# Questions on a minibinder and its zinc-finger protein target

The target is a zinc-finger domain-containing protein from an unclassified Sphingomonas.

Target sequence: MKRTIRHRCGHLQHHDIFTFTAADQTRTELRLERQRCADCMATARAEQAAADRAAIAGYALPPLTGSARQVAWADTIRTERLAKLVRSHPARIAGLAAQVDAKWWIDHRRTPDDALMQSTLSVA

Starting binder: GLEELLDMLVDDLKQLFFAFEAKYKVYPVRDLNGKLRVLVVKDEEVSVLYSPDFSYTDPGIYAFELKLPEDLEKAFNEIYKIAEEEDKKQ

Structure prediction before any mutation:
């Protein structure tokens, strides 16, 4: 069911909502009203992505391989993970960036930093 | 809160479906017993309220088993454990 929600940021957006009960419908709509709309959230994510890219701008990142959708998401994942590691483990950035399989980055997006760095040691 | 954490995992699942071109709709819901679940809908067929201890079939609804990556499955299961603990306090 499509509903128009007025978000915390003041913007209106249409949402496709499915619930089994009227109580859960009300709860879901109230939860959405307390959030920023999708466009404001996308702006915030783009700002974070720009900061992440700036943090690793000194490194050459080889192009990722995979489908266009996989590459786009994997690029975000790789950039974010490298940006978080660049200050503590600058010597490891080039080796990690050499992993170009987009699916690999997607599959390892929740892998802890220590395990992530260990997995690329055996490849390098 | 707990519903916000579930929303984050649902968003991750949507990104996964998008990246691998699976045309599924995903809804965080409470079932008729009030338990948090994730509903995955394939086209016009309803498939699964995803939960380790629940399977759902209904007349006119297609059910299919959805395998998730182990790390994502663990994250959902942790949320469900917390939700069940909160329900017992009520």
């Amino acid at each position: 069911m499509k509903r128009t929600i007025r978000h915390r940021c003041g913007h209106l957006q249409h949402h496709d909502i499915f619930t089994f009960t009227a109580a859960d419908q009300t709860r879901t709509e109230l939860r959405l009203e307390r959030q920023r709309c999708a466009d404001c959230m996308a702006t915030a994510r783009a700002e974070q992505a720009a900061a992440d890219r700036a943090a690793i701008a000194g490194y050459a990142l080889p192009p990722l391989t995979g489908s266009a959708r996989q590459v786009a998401w994997a690029d975000t994942i790789r950039t974010e993970r490298l940006a978080k590691l660049v200050r503590s483990h600058p010597a490891r950035i080039a080796g990690l960036a050499a992993q170009v399989d987009a699916k690999w980055w997607i599959d390892h997006r929740r892998t802890p930093d220590d395990a992530l760095m260990q997995s690329t040691l055996s490849v390098a | 809160g707990l519903e916000e954490l579930l929303d984050m995992l649902v968003d991750d699942l949507k990104q996964l479906f998008f990246a691998f071109e699976a045309k599924y709709k995903v809804y965080p819901v409470r079932d008729l017993n009030g338990k948090l679940r994730v509903l995955v809908v394939k086209d016009e067929e309803v498939s699964v309220l995803y939960s380790p201890d629940f399977s759902y079939t209904d007349p006119g609804i297609y059910a299919f088993e959805l395998k998730l990556p182990e790390d994502l499955e663990k994250a959902f299961n942790e949320i469900y454990k917390i939700a069940e603990e909160e329900d017992k306090k009520q």

All structures and binding outcomes here are computed predictions, not measurements.

## The binder's first helix and the strand region

Q: Step 1. Does the edit L32G turn the starting design into a better or a worse binder?

A: A worse binder, by prediction. Binder L32 sits in a loop and only grazes target F20 and T21. Glycine makes no lasting contact, and binder A19 also loses target Q70. Added loop flexibility may contribute. The start remains the working design, the best so far, on which each step builds.

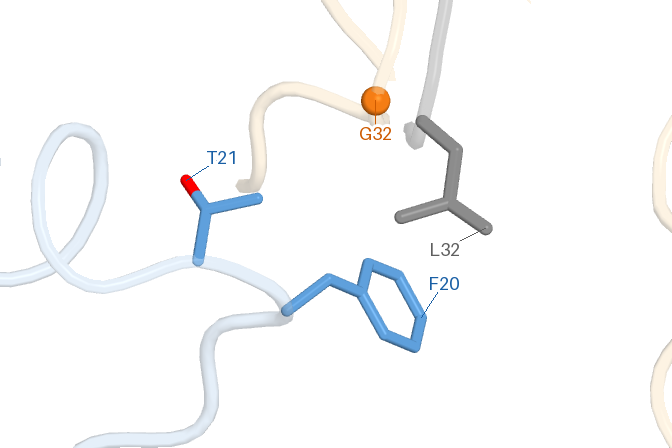
L32G beside target F20 and T21, with the old side chain gray, the new one orange and target residues blue. These views use one predicted model apiece and draw its polar contacts as dashes; the text counts only contacts that most of the models share.

Q: Step 2. How do Q15W and L72Q together affect the thermodynamic favourability of binding?

A: It is predicted to fall steeply. Binder Q15, in the first helix, lies against target W73 and hydrogen-bonds to it, while binder L72, in the second, brushes target R109 and R110. The variant cannot be placed reliably. Tryptophan may crowd the site, but either edit could be responsible, and both are dropped.

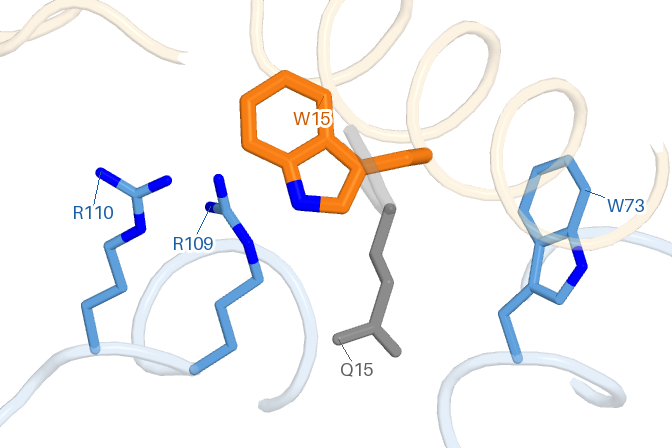
Q15W with target W73, R109 and R110.

Q: Step 3. True or false: a variant with A19F and R30A would outperform the working design.

A: True, by a wide predicted margin. In the first helix, binder A19 touches target Q70 and W73, whereas phenylalanine spans target A72, W73 and T76. In the first strand, binder A30 keeps arginine's packing and backbone hydrogen bond with target D24 but removes a positive charge near target R27.

The pose shifts: binder M8 gains target R110, binder F20 replaces binder F18 against target R69, and binder Q15 loses its hydrogen bond to target W73. More buried surface and less repulsion may both help. Both edits enter the working design.

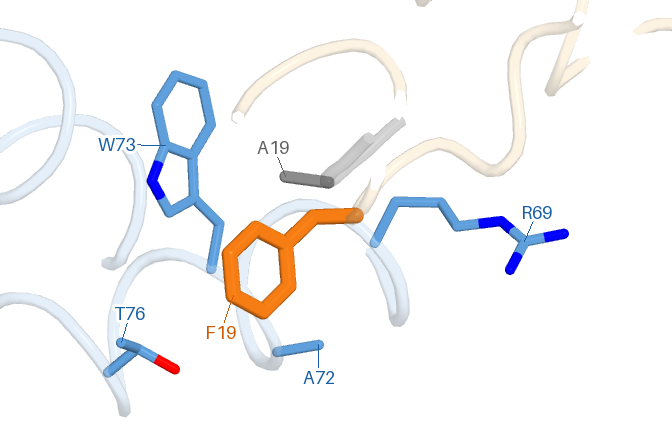
A19F with target R69, A72, W73 and T76, the old binder laid onto the new pose.

Q: Step 4. Does Y27D make this binder stickier?

A: No, it is modelled as less sticky. Binder Y27, in the first strand, rests on target F18. Aspartate holds no contact, and binder V29 and L39 lose that ring too. A short, charged side chain probably suits this hydrophobic cluster poorly, and tyrosine stays.

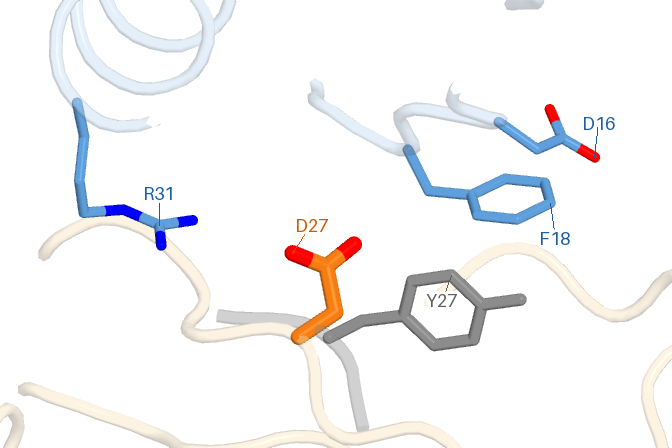
Y27D with target D16, F18 and R31.

Q: Step 5. Is the variant with F19A and F20Y worth pursuing for binding?

A: No, it is expected to bind far worse. In the first helix, binder F19 covers target A72, W73 and T76, and binder F20 leans on target R69. No dependable pose emerges after the edits. Removing the ring at position 19 is a plausible cause, though the new hydroxyl next door may also matter.

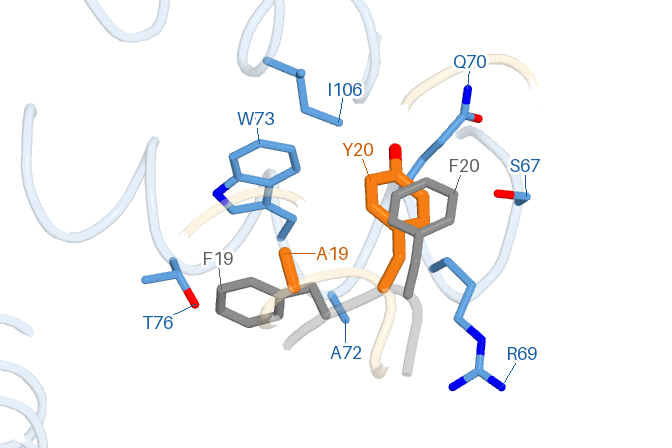
F19A and F20Y laid onto the earlier pose, near target R69, Q70, A72, W73 and T76.

Q: Step 6. Would you judge that Q15F with V48L makes a better or a worse binder?

A: A worse one, the prediction says. Binder position 15 touches target W73 with either side chain. Binder loop residue V48 loses target F18 on becoming leucine, and binder V29 loses it as well. The loosened cluster may explain the decline, but neither edit is tested alone.

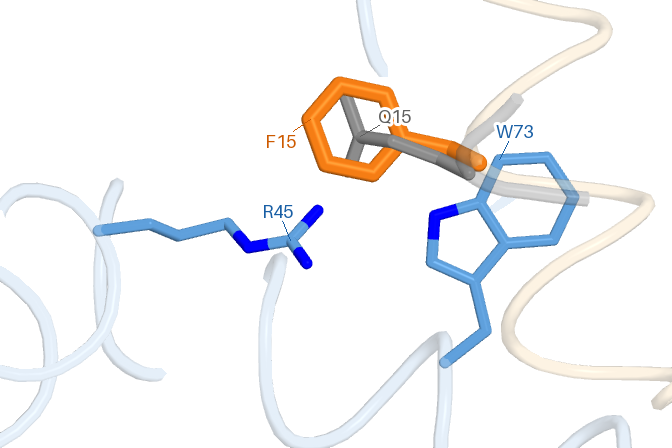
Q15F with target R45 and W73.

Q: Step 7. What does M8E do to the thermodynamic favourability of binding?

A: It is essentially unaffected in the computation. Either residue at this first-helix position lies against target R110 and makes a backbone hydrogen bond with it, which may explain the tolerance. Binder Y50 picks up target F18 without evident benefit. The working design keeps methionine.

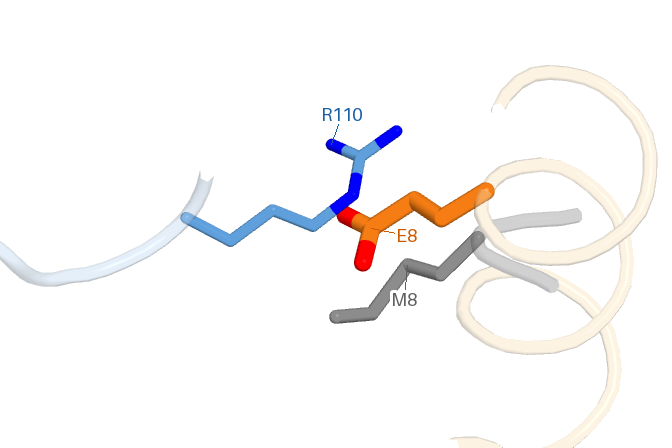
M8E beside target R110.

Q: Step 8. True or false: V29R with Y80Q would outperform the working design.

A: False, it is predicted to underperform badly. Binder V29, in the first strand, sits against target F18; arginine instead hydrogen-bonds to that residue's backbone and touches target T19 and D24. Binder Y80, in the second helix, hydrogen-bonds to target Q70 and nestles against target W73, K103 and I106; glutamine only skims the last two.

Salt bridges from binder E3 to target R27 and binder E73 to target R109 also go, although binder Q15 regains its bond to target W73. The new polar contacts apparently cannot repay the combined losses.

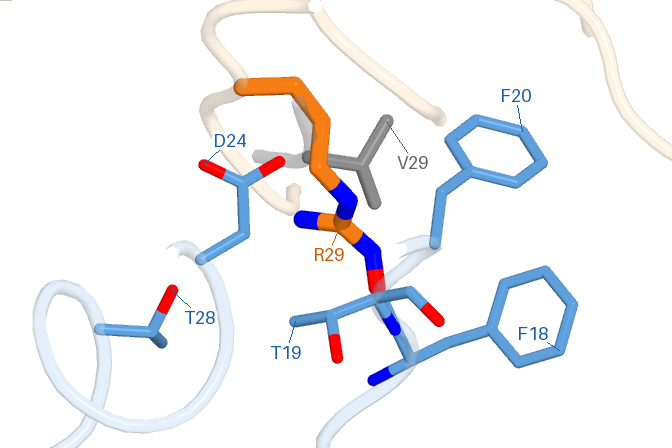
V29R with target F18, T19, F20, D24 and T28.

Q: Step 9. Does A30S make the binder stickier?

A: No, about equally sticky as modelled. Serine keeps this strand position's backbone bond with target D24 and adds hydrogen bonds to target D24 and R27. Alanine's packing goes, however, and binder L39 loses target F18. The new bonds may do little more than replace bonds to water. Serine is not adopted.

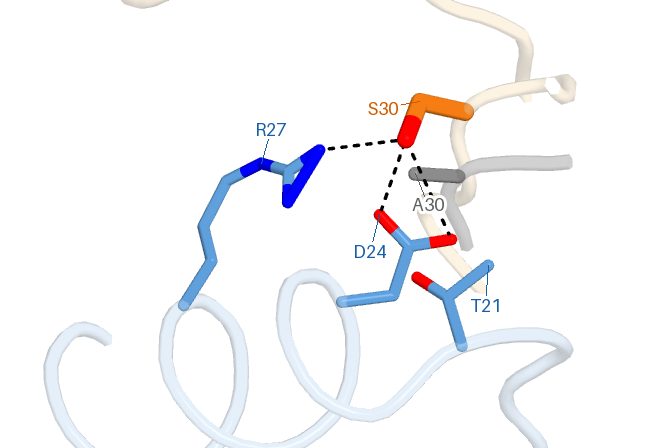
A30S with target T21, D24 and R27.

## Around the target's arginines and W73

Q: Step 10. Is E21Y worth pursuing?

A: No, predicted binding is far worse. Binder E21, in the loop after the first helix, lies along target R69 and forms a salt bridge with it. Tyrosine leaves the binder's placement uncertain. It cannot supply the negative charge, which suggests that the pairing helps anchor this loop.

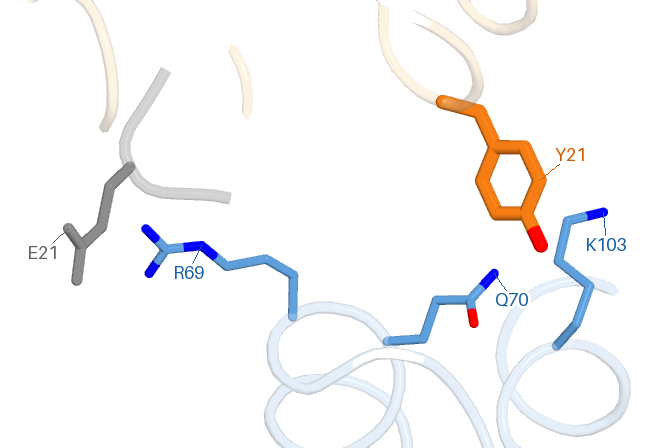
E21Y laid onto the earlier pose, with target R69, Q70 and K103.

Q: Step 11. Could you assess whether D12L gives a better or a worse binder?

A: A much worse binder, as computed. Binder D12, in the first helix, touches target R109 and forms salt bridges with both target R109 and R110. The leucine variant yields no trustworthy pose, plausibly because two neighbouring positive charges lose their shared partner.

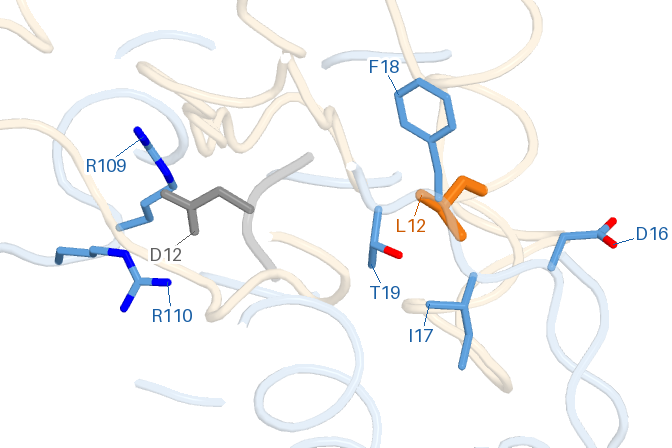
D12L laid onto the earlier pose, with target residues including F18, R109 and R110.

Q: Step 12. How is the favourability of binding affected by L16Y?

A: It goes down sharply in the prediction. Binder L16, in the first helix, presses against target W73, and with tyrosine the complex cannot be modelled with confidence. The space may fit leucine better than a longer, rigid ring.

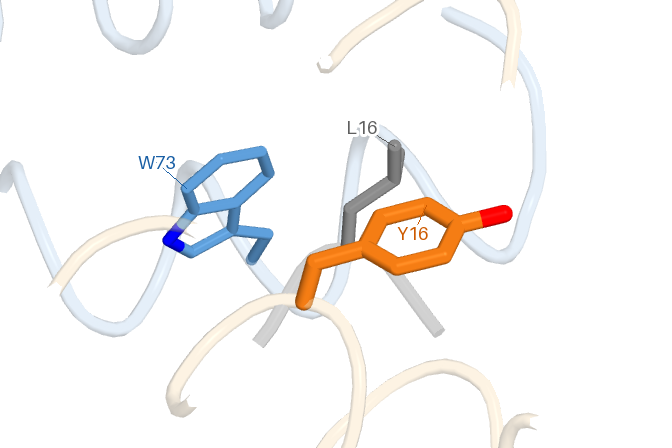
L16Y beside target W73.

Q: Step 13. True or false: D12Y would outperform the working design.

A: False, it is expected to fall far short. Tyrosine touches target R110 but forfeits both of aspartate's salt bridges. Binder M8 loses target R110, and binder E3 loses target R27. New contacts, including a bridge from binder E73 to target R110, do not compensate. As with leucine, the missing charge seems the likeliest cause.

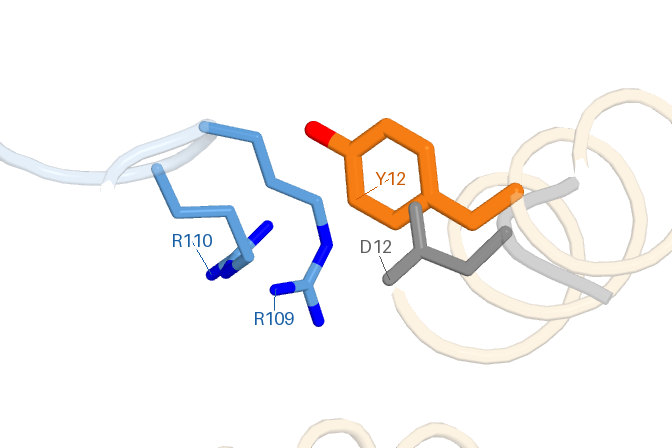
D12Y with target R109 and R110.

Q: Step 14. Does P28A make the binder stickier?

A: No, far less sticky by prediction. Binder P28, in the first strand, rests against target R31, and the alanine variant has no reliable placement. Proline restricts the backbone, so it may also position its binder neighbours Y27 and V29 against target F18.

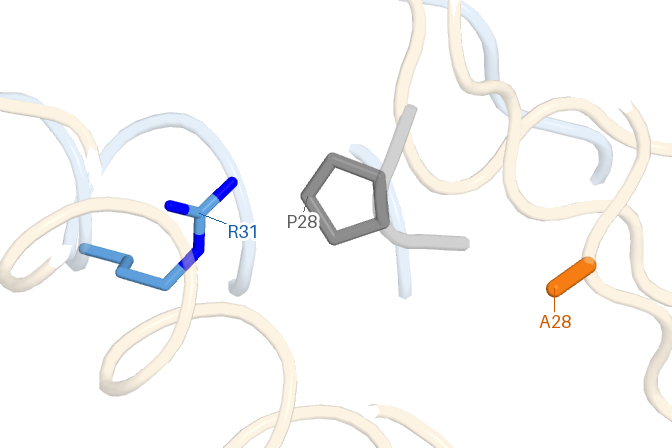
P28A laid onto the earlier pose, beside target R31.

## The binder's two helices and first strand

Q: Step 15. Is D12S with F76Y worth pursuing?

A: No, it is computed to bind worse. Serine replaces the salt bridges to target R109 and R110 with hydrogen bonds. In the second helix, binder Y76 keeps phenylalanine's contacts with target W73 and R109 but loses target I106, as does binder Y80. Binder E73 loses its bridge to target R109, while binder K25 gains one to target D16.

The decline is smaller than with leucine or tyrosine at position 12, perhaps because serine still engages both arginines, though the second edit clouds the comparison.

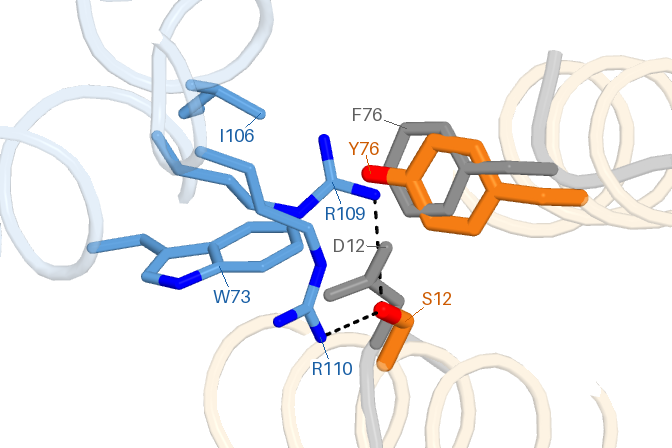
F76Y and D12S with target W73, I106, R109 and R110.

Q: Step 16. Do D7W and L16F together make a better or a worse binder?

A: A far worse one in the model. Both sit in the first helix. Tryptophan settles against target R31, which binder D7 scarcely reaches, and phenylalanine keeps leucine's contact with target W73. Binder F20 gains contacts with target R69 and Q70, but binder Y80 slips off target W73 and I106, and binder E21 no longer lies along target R69. Crowding at position 16 would fit the L16Y result, but D7W may share the blame.

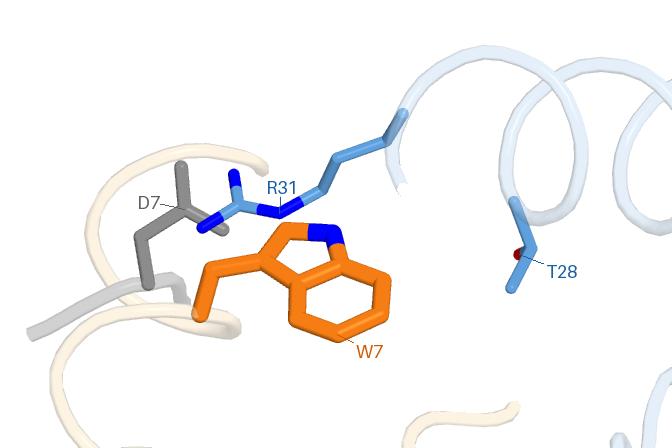
D7W with target T28 and R31.

Q: Step 17. How does A30Y affect the thermodynamic favourability of binding?

A: It is predicted to go up. Tyrosine gives up this strand position's backbone bond with target D24, but lies against both target D24 and R27 and hydrogen-bonds to the arginine. Binder L6 gains target R31 and binder Q15 gains target R45, while binder E3 loses its bridge to target R27. Serine also bonds to that arginine without benefit, so the ring's broader packing may be the difference. The edit joins the working design.

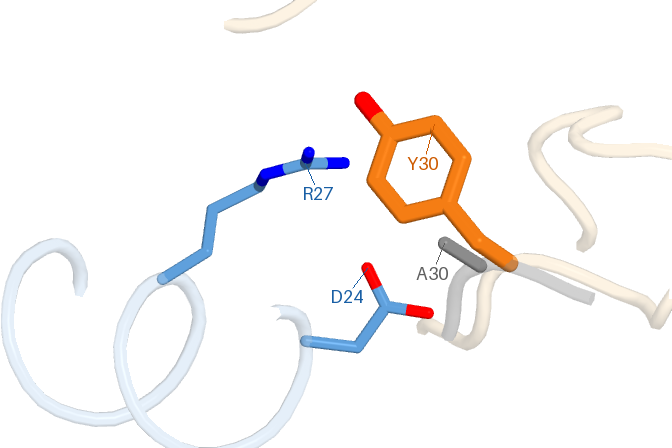
A30Y with target D24 and R27.

Q: Step 18. True or false: L72F would outperform the working design.

A: False, the two are predicted to roughly tie. Binder L72, in the second helix, only grazes target R109, and phenylalanine finds no lasting partner, so the position seems peripheral. Binder L6, Q15 and Y27 lose packing against target R31, R45 and D16 respectively; the contacts do not explain why that costs so little. Leucine stays.

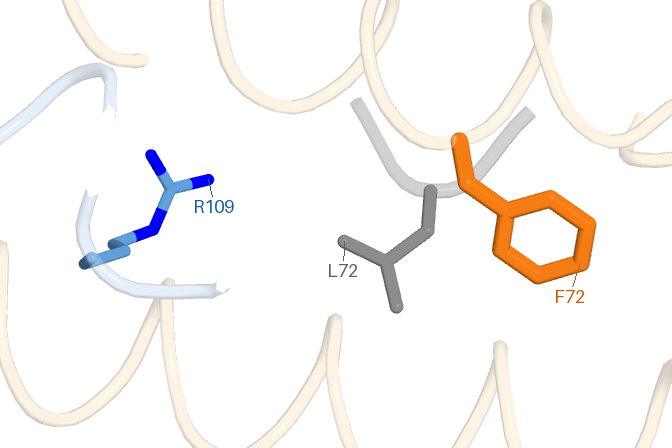
L72F beside target R109.

## The whole interface

The best design overall comes from step 17. It differs from the start by A19F and R30Y and is predicted to bind far better, with a confidently modelled interface.

Final binder: GLEELLDMLVDDLKQLFFFFEAKYKVYPVYDLNGKLRVLVVKDEEVSVLYSPDFSYTDPGIYAFELKLPEDLEKAFNEIYKIAEEEDKKQ

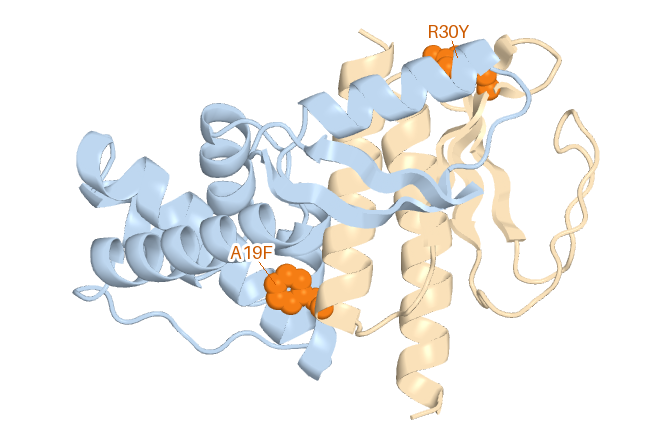
The final complex, with the target pale blue, the binder pale orange and the side chains changed by A19F and R30Y as orange spheres.

The predictions favor hydrophobic cover for two patches. Around target W73, they favor leucine at binder position 16 and aromatic rings at 19, 76 and 80, although the evidence for those rings comes from paired edits. Around target F18 and F20, they favor nonpolar packing from binder Y27, V29, L32 and L39, with proline kept at 28.

For the target's arginines, they favor acids at binder position 12, facing target R109 and R110, and at 21, facing target R69. At binder position 30, beside target D24 and R27, tyrosine fares best of the residues tried. Binder positions 8 and 72 each tolerate the single edit tested alone. The predictions argue against removing either acid, putting a ring at 16, or introducing charge where the strand meets target F18.